Student: One lysine on a helix of the target meets the starting nanobody in three ways: through a salt bridge, a hydrogen bond and packing against an aromatic ring. The target is a YbaB/EbfC family nucleoid-associated protein from unclassified Candidatus Peregrinibacteria.

The target sequence is: MSVHMGLFDKAKNVYSIQKQAKAIKNELKKIHIEAESDGMKITMSGEQDFIECALTDELWTELTSSPYGKKKLGELFVKVAQKAVKKAQEIGSAKMKNIWGQLGG

The starting nanobody is: QVQLQESGGGLVQTGGSLRLSCKASGRTSSIKTMAWSRQAPGKQREFVASITTSDGKTYYSGSVKGRFTVSRDNAKETVYLQMNDLKPEDSAVYYCAAAEFIITNPTDAVFDYWGRGTQVTVSS

Here is the predicted structure of the unmutated complex.
């Protein structure tokens, strides 16, 4: 008897948590993170959408005057993009952690 | 590591003003965003205002926009929150916060470092 009531309440709690997770996902779309290193800046949403990649004039001059500029550009992109992704994942995990606590752990 | 210490909290009447300060110490060169959040009894901590260290751009929650102003003194590694036209619903523990990233339209989840908080109480 009480087990049926407990399962029904947990099912309602799960649906409420899924609705909250959807709302958090939409909230994360509005957050922009700018990661920067060595003159490259990547802007990413909290949901990990790439929005912009910008280079300073100084970096562009360095890249275009070096025989290794293409390789450096690619390596720098990976470095800066990984910084942005890690931060976005941390933010997303922090927001979702509170929801999991509501399920009782 | 970065340490944040708030000051300036207290008791004030409705319609009054307070100015909060937060001094950052430690490896502060890594900080790209400084901010204020607040937590009232029985409520979740919420974002109030932030300022980007490089260009001074500011962001405010809707509940405080037009009444609160965040500012920064780069030479002293200090951020301020000027709170005007205070209301009882502004009563909370106010926390200083910081992140190592430039963040636009922030929420409470984005910050890497937190102070211990300072109490602000607005009486009727």
């Amino acid at each position: 008897m009480s087990v049926h009531m407990g399962l029904f309440d947990k099912a309602k709690n799960v649906y409420s948590i899924q609705k909250q997770a959807k709302a958090i996902k939409n909230e994360l779309k509005k957050i922009h993170i700018e990661a920067e290193s060595d003159g490259m800046k990547i802007t990413m949403s909290g949901e990990q959408d790439f929005i912009e990649c910008a280079l300073t004039d100084e970096l562009w001059t360095e890249l275009t005057s070096s025989p290794y500029g293409k390789k450096k550009l690619g390596e720098l992109f990976v470095k800066v993009a990984q910084k942005a992704v890690k931060k976005a994942q941390e933010i997303g995990s922090a927001k979702m952690k509170n929801i999991w606590g509501q399920l009782g752990g | 590591q970065v340490q944040l210490q708030e000051s300036g909290g207290g008791l004030v009447q409705t319609g009054g003003s307070l100015r909060l300060s937060c001094k950052a110490s430690g490896r502060t060169s890594s900080i790209k965003t400084m901010a204020w959040s607040r937590q009232a009894p029985g409520k979740q901590r919420e974002f109030v205002a932030s300022i980007t260290t490089s260009d001074g751009k500011t962001y405010y929650s809707g509940s405080v926009k037009g009444r609160f102003t965040v500012s920064r003194d780069n030479a002293k590694e200090t951020v301020y929150l000027q709170m005007n036209d205070l209301k009882p619903e502004d009563s909370a523990v106010y926390y200083c916060a910081a992140a190592e990233f430039i963040i636009t339209n922030p929420t409470d989840a984005v910050f890497d470092y937190w102070g211990r908080g300072t109490q602000v109480t607005v009486s009727s």

How do they fit together?

Tutor: Every structure and outcome here is a computational prediction, not a measurement. Numbering runs sequentially along each chain, without an antibody scheme, and your lysine is K87. The binder's CDR3 loop pairs its backbone with a target strand at H32 and E34, while its side chains reach the target's I31, I33, A35 and the helix carrying K87, I91 and K95. Each mutant is compared with the reference, meaning the best design so far.

Student: What does V110W do in the binder's CDR3?

Tutor: It is predicted to impair binding. V110 rests against target I31 and I91, and its backbone hydrogen bonds to target K87. With tryptophan the binder cannot be placed reliably, perhaps because the double ring is too large for the space by those isoleucines.

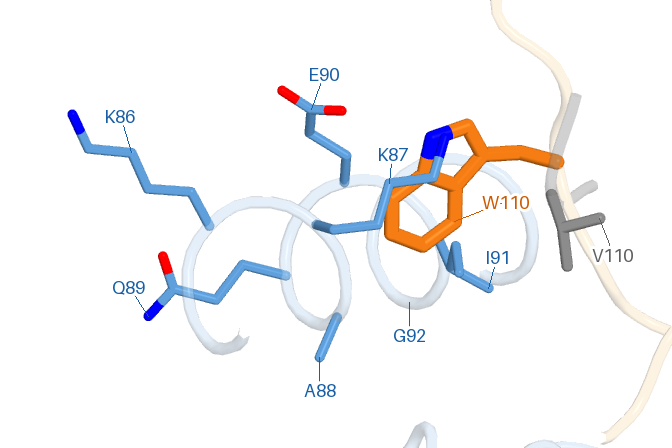
V110W is overlaid on the earlier pose near target K87, E90 and I91, with the old side chain gray, the new one orange and target residues blue. Only one of the repeated predictions is pictured each time, with dashes for its possible hydrogen bonds; only those that persist from model to model count as bonds in the text.

Student: And N105D, in the same loop?

Tutor: That mutant ranks far lower. N105 hydrogen bonds to the backbone of target K30, whereas the aspartate version has no dependable binding arrangement. Aspartate has nearly the same shape but is negative and cannot donate a hydrogen bond, so it may sit badly beside a backbone carbonyl.

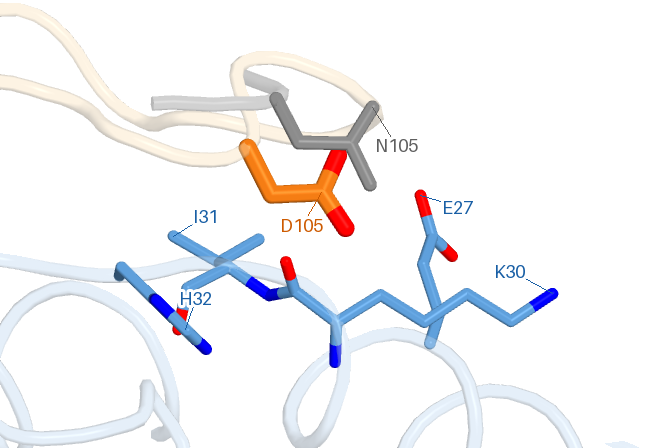
N105D is laid onto the earlier pose beside target E27, K30, I31 and H32.

Student: What about the opposite charge, N105R?

Tutor: It is a poorer predicted binder than the reference. Where asparagine reached the target's K30 backbone, there is now no trustworthy complex to inspect. Arginine's positive charge may be unwelcome near that lysine, and neither charge tried seems to suit this position.

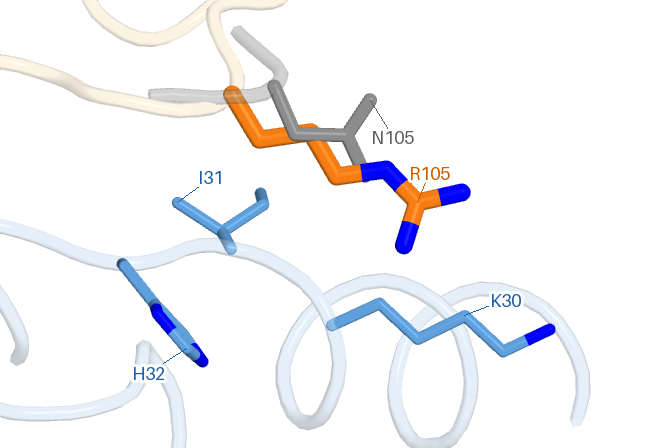
N105R is shown with target K30, I31 and H32.

Student: How does V110P fare?

Tutor: It underperforms in silico. Valine's fit against target I31 and I91 gives way to an uncertain placement of the binder. Proline is also small and nonpolar, but its ring restricts the backbone, which could distort the loop where it meets target K87.

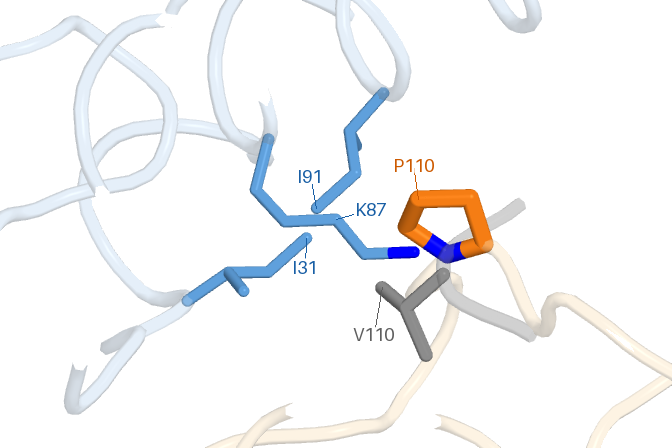
V110P is superimposed on the earlier pose with target I31, K87 and I91.

Student: What happens with F101G?

Tutor: It is predicted to be severely damaging. The ring of this CDR3 residue lies across target I33 and A35 on the strand and K83 and K87 on the helix. Glycine has no side chain to span them, which probably explains why no convincing complex emerges.

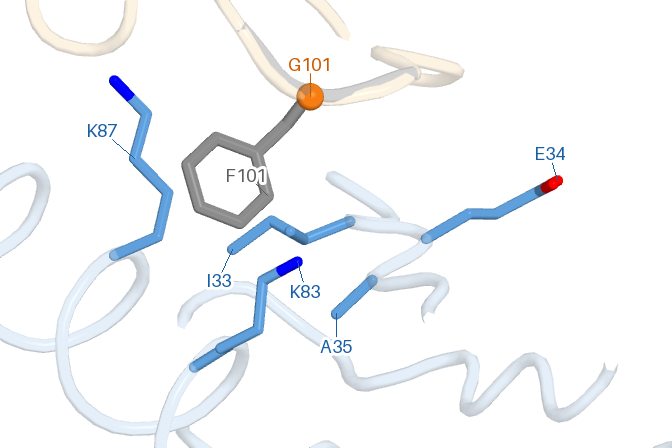
F101G is mapped onto the earlier pose among target I33, A35, K83 and K87.

Student: Suppose I102K and N105Y are made together.

Tutor: The pair is predicted to improve binding, and this mutant becomes the reference. Like the isoleucine before it, K102 in CDR3 pairs backbones with target E34 and leans against that residue. A positive charge near glutamate may help, although no salt bridge is seen. Y105 gives up the hydrogen bond to target K30 and only grazes K30 and I31. This comparison cannot credit either mutation individually.

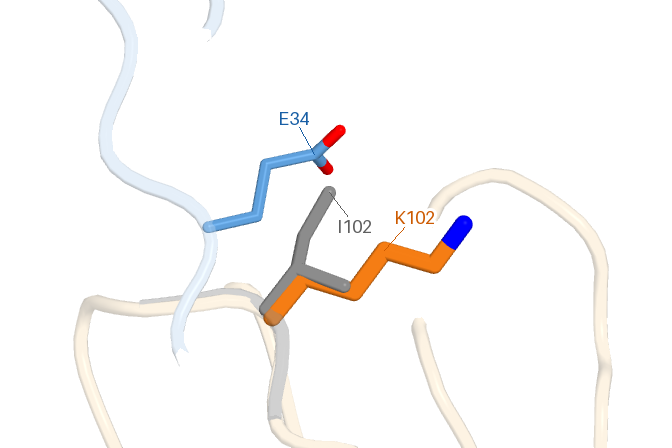
I102K is shown beside target E34.

Student: With those two carried forward, what does F101W do?

Tutor: It ranks far lower. In this reference F101 sits against target I33, A35 and K87, but the tryptophan mutant finds no reliable fit. Since glycine also fares badly, I infer that the site needs a side chain close to phenylalanine in size and shape.

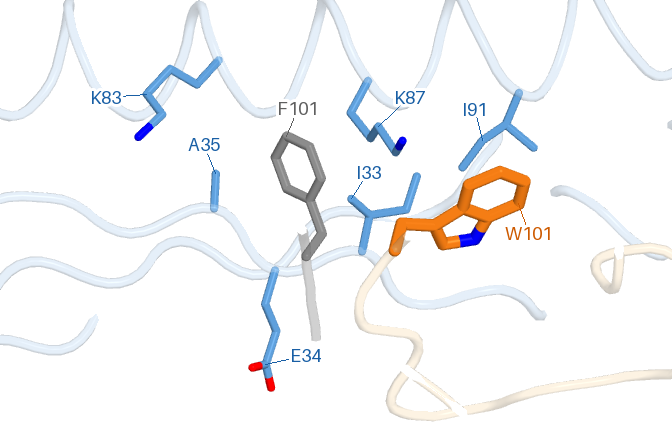
F101W appears among target I33, A35, K83, K87 and I91.

Student: And V110L?

Tutor: That is a much poorer predicted binder. Valine's contacts with target I31, I91 and K87 have no clear counterpart, because the binding mode becomes uncertain. Leucine is a carbon larger and branches farther from the backbone, so hydrophobicity alone appears insufficient here.

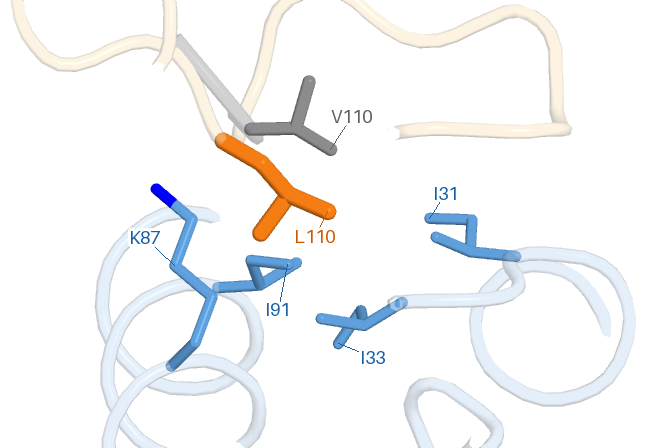
V110L is overlaid on the earlier pose near target I31, I33, K87 and I91.

Student: What comes of D112E, toward the end of CDR3?

Tutor: It is predicted to be tolerated, ranking about level, so the reference keeps D112. The aspartate forms a salt bridge with target K87 but lies near the negative target E90. Glutamate keeps the bridge and avoids that close approach, with no evident benefit.

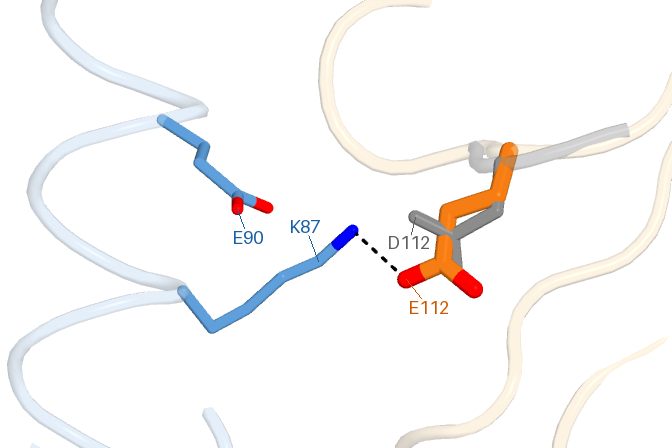
D112E is shown with target K87 and E90.

Student: How about I103S with T104S?

Tutor: Together they are predicted to impair binding greatly. In the reference, I103 touches target I33 and T104 pairs its backbone with target H32. The double mutant cannot be positioned with confidence. Both original residues branch at the beta carbon, which favors an extended backbone, so serines may loosen this part of CDR3 as well as remove packing. Their separate effects are unknown.

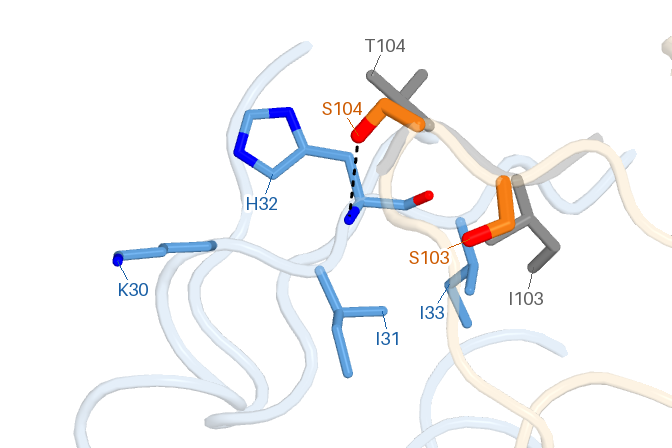
I103S and T104S appear alongside target K30, I31, H32 and I33.

Student: And I103L by itself?

Tutor: It underperforms badly in silico. Isoleucine lies against target I33, while its isomer leaves the complex unresolved. That points to shape, possibly beta branching, as the important property at this position.

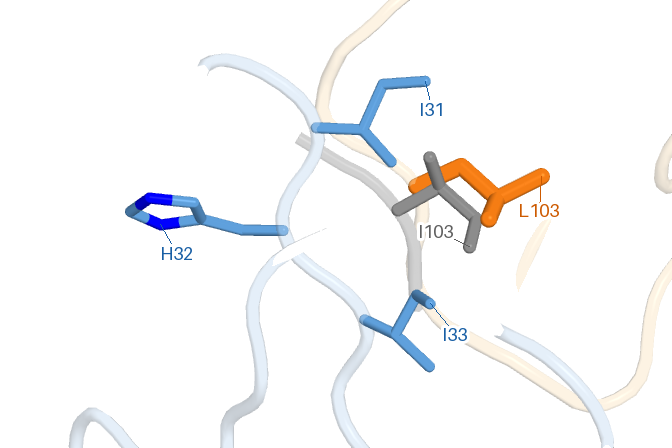
I103L is drawn with target I31, H32 and I33.

Student: What if V110R is combined with D112E?

Tutor: The combination is predicted to be highly damaging. No credible arrangement remains to show either the packing on target I31 and I91 or the salt bridge to target K87. D112E alone is tolerated in this same reference, so suspicion falls on arginine, a long, charged residue in a compact, largely nonpolar spot.

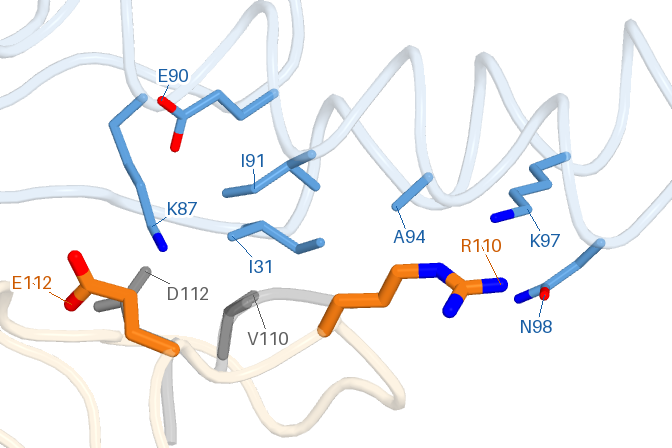
V110R and D112E are laid onto the earlier pose near target I31, K87, E90 and I91.

Student: Where does T107K rank?

Tutor: Far lower than the reference. T107, midway along CDR3, rests against target E27. Lysine might seem a natural partner for that glutamate, yet the mutant has no well-defined pose. Its length or repulsion from target K95 could be responsible, but the contacts do not settle it.

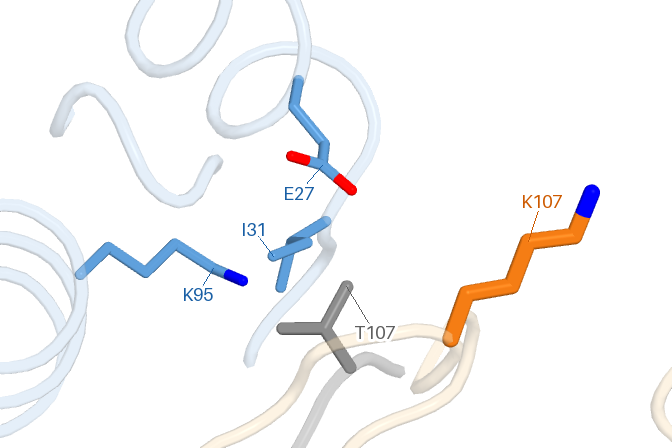
T107K is shown with target E27, I31 and K95.

Student: What does A109Q do?

Tutor: It outperforms the reference in silico and is carried forward. Alanine at this CDR3 position touches only target K95. Glutamine lies against both A94 and K95 and hydrogen bonds to the lysine. Elsewhere, binder T107 gains its own hydrogen bond to K95, while binder I103 loses its contact with target I33. The added polar contacts on the helix plausibly outweigh that loss.

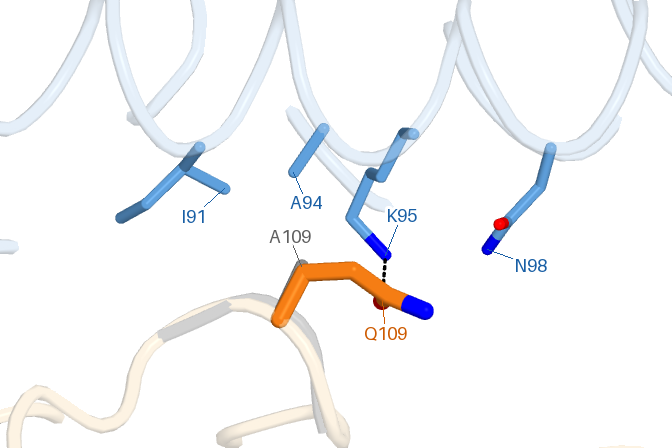
A109Q appears beside target I91, A94, K95 and N98.

Student: And V110T on that background?

Tutor: It is predicted to be advantageous, and joins the reference. Threonine keeps valine's packing against target I31 and I91 and the backbone hydrogen bond to target K87. Unlike tryptophan, proline, leucine and arginine, it shares valine's small, beta-branched shape, which probably lets it fit. The unchanged contacts do not explain why it does better.

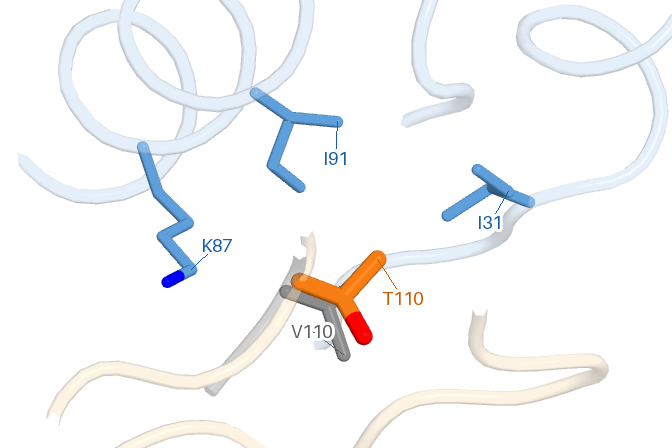
V110T is drawn with target I31, K87 and I91.

Student: How does T107S compare?

Tutor: It ranks about the same, and T107 stays. Threonine now touches target K95 and hydrogen bonds to it. Serine keeps that bond, loses the packing and adds a hydrogen bond to target E27. Given the result with lysine, a small hydroxyl side chain seems to suit this spot.

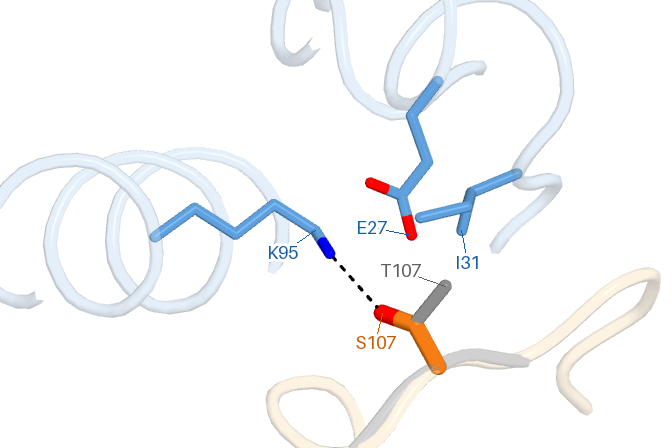
T107S is shown near target E27, I31 and K95.

Student: What about the reversion Y105N?

Tutor: Predicted binding is essentially unchanged, so the reference retains Y105. Asparagine restores the hydrogen bond to the target's K30 backbone in place of tyrosine's glancing contact. Both neutral residues are therefore acceptable. This hints that I102K supplied the earlier gain, although the background has changed since then.

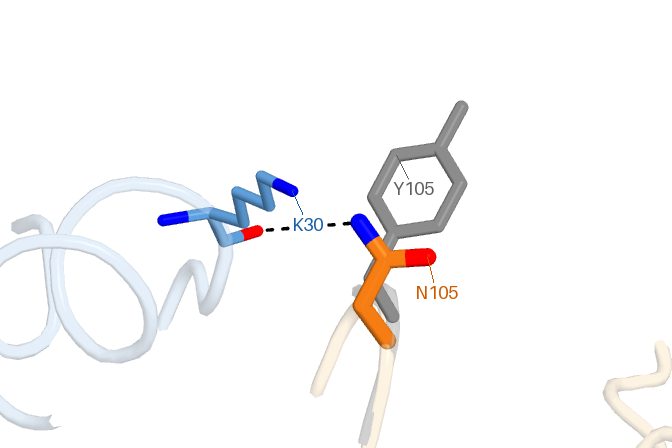
Y105N appears next to target K30.

Student: And T104V together with Q109Y?

Tutor: That mutant is a far poorer predicted binder and is not kept. V104 preserves the backbone bond to target H32 and adds packing against it. Y109 hydrogen bonds to target E27 and touches E27, I31, I91 and K95, but the contact with target A94 goes, as do the hydrogen bonds to K95 from binder positions 107 and 109. Losing those bonds may cost more than the new packing returns, though neither mutation is isolated.

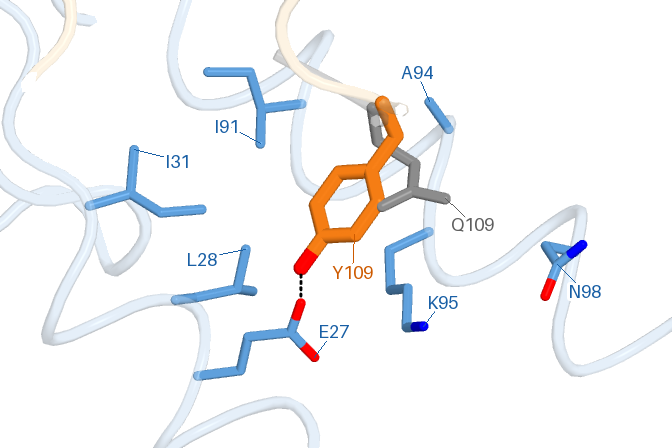
Q109Y is shown among target E27, I31, I91, A94 and K95.

Student: Which design comes out best overall?

Tutor: The one carrying I102K, N105Y, A109Q and V110T, which ranks far higher than the start. Its interface is confidently predicted. Beyond the CDR3 contacts, the binder's framework residue Q44 hydrogen bonds to target N98 and Q102.

Its sequence is: QVQLQESGGGLVQTGGSLRLSCKASGRTSSIKTMAWSRQAPGKQREFVASITTSDGKTYYSGSVKGRFTVSRDNAKETVYLQMNDLKPEDSAVYYCAAAEFKITYPTDQTFDYWGRGTQVTVSS

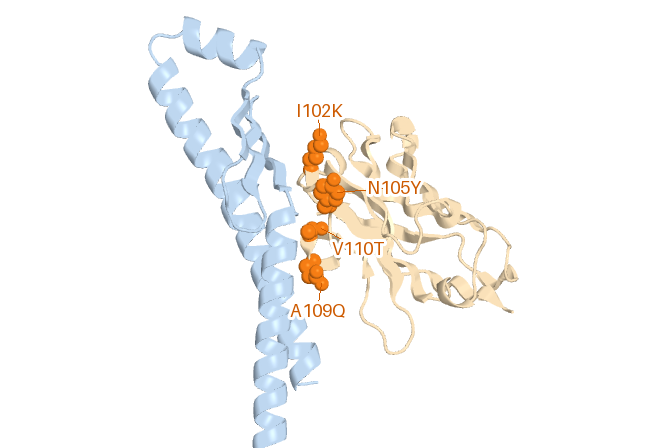
The whole final complex is shown with the target pale blue, the binder pale orange and the side chains that differ from the start as orange spheres.

Student: So what does this target want from a binder?

Tutor: The predictions favor a CDR3 that pairs its backbone with target E34 and H32 through binder positions 102 and 104, with closely fitted side chains around that pairing. On the binder, they favor phenylalanine at 101 against target I33, A35 and K87, isoleucine at 103, and a small beta-branched residue at 110 against target I31 and I91, with threonine ahead of valine. Lysine at 102 may help, and threonine is the safest choice at 104, although it is only ever replaced alongside another mutation.

Along the helix, they favor glutamine at 109 and threonine or serine at 107, both hydrogen bonding to target K95. Either acidic residue serves at 112 opposite target K87, and either asparagine or tyrosine at 105. They argue against charge at 105, lysine at 107, glycine or tryptophan at 101, proline or larger residues at 110, and the pairs I103S with T104S and T104V with Q109Y. Even leucine at 103 or 110 is predicted to weaken binding sharply, so shape appears to count for more here than hydrophobicity alone.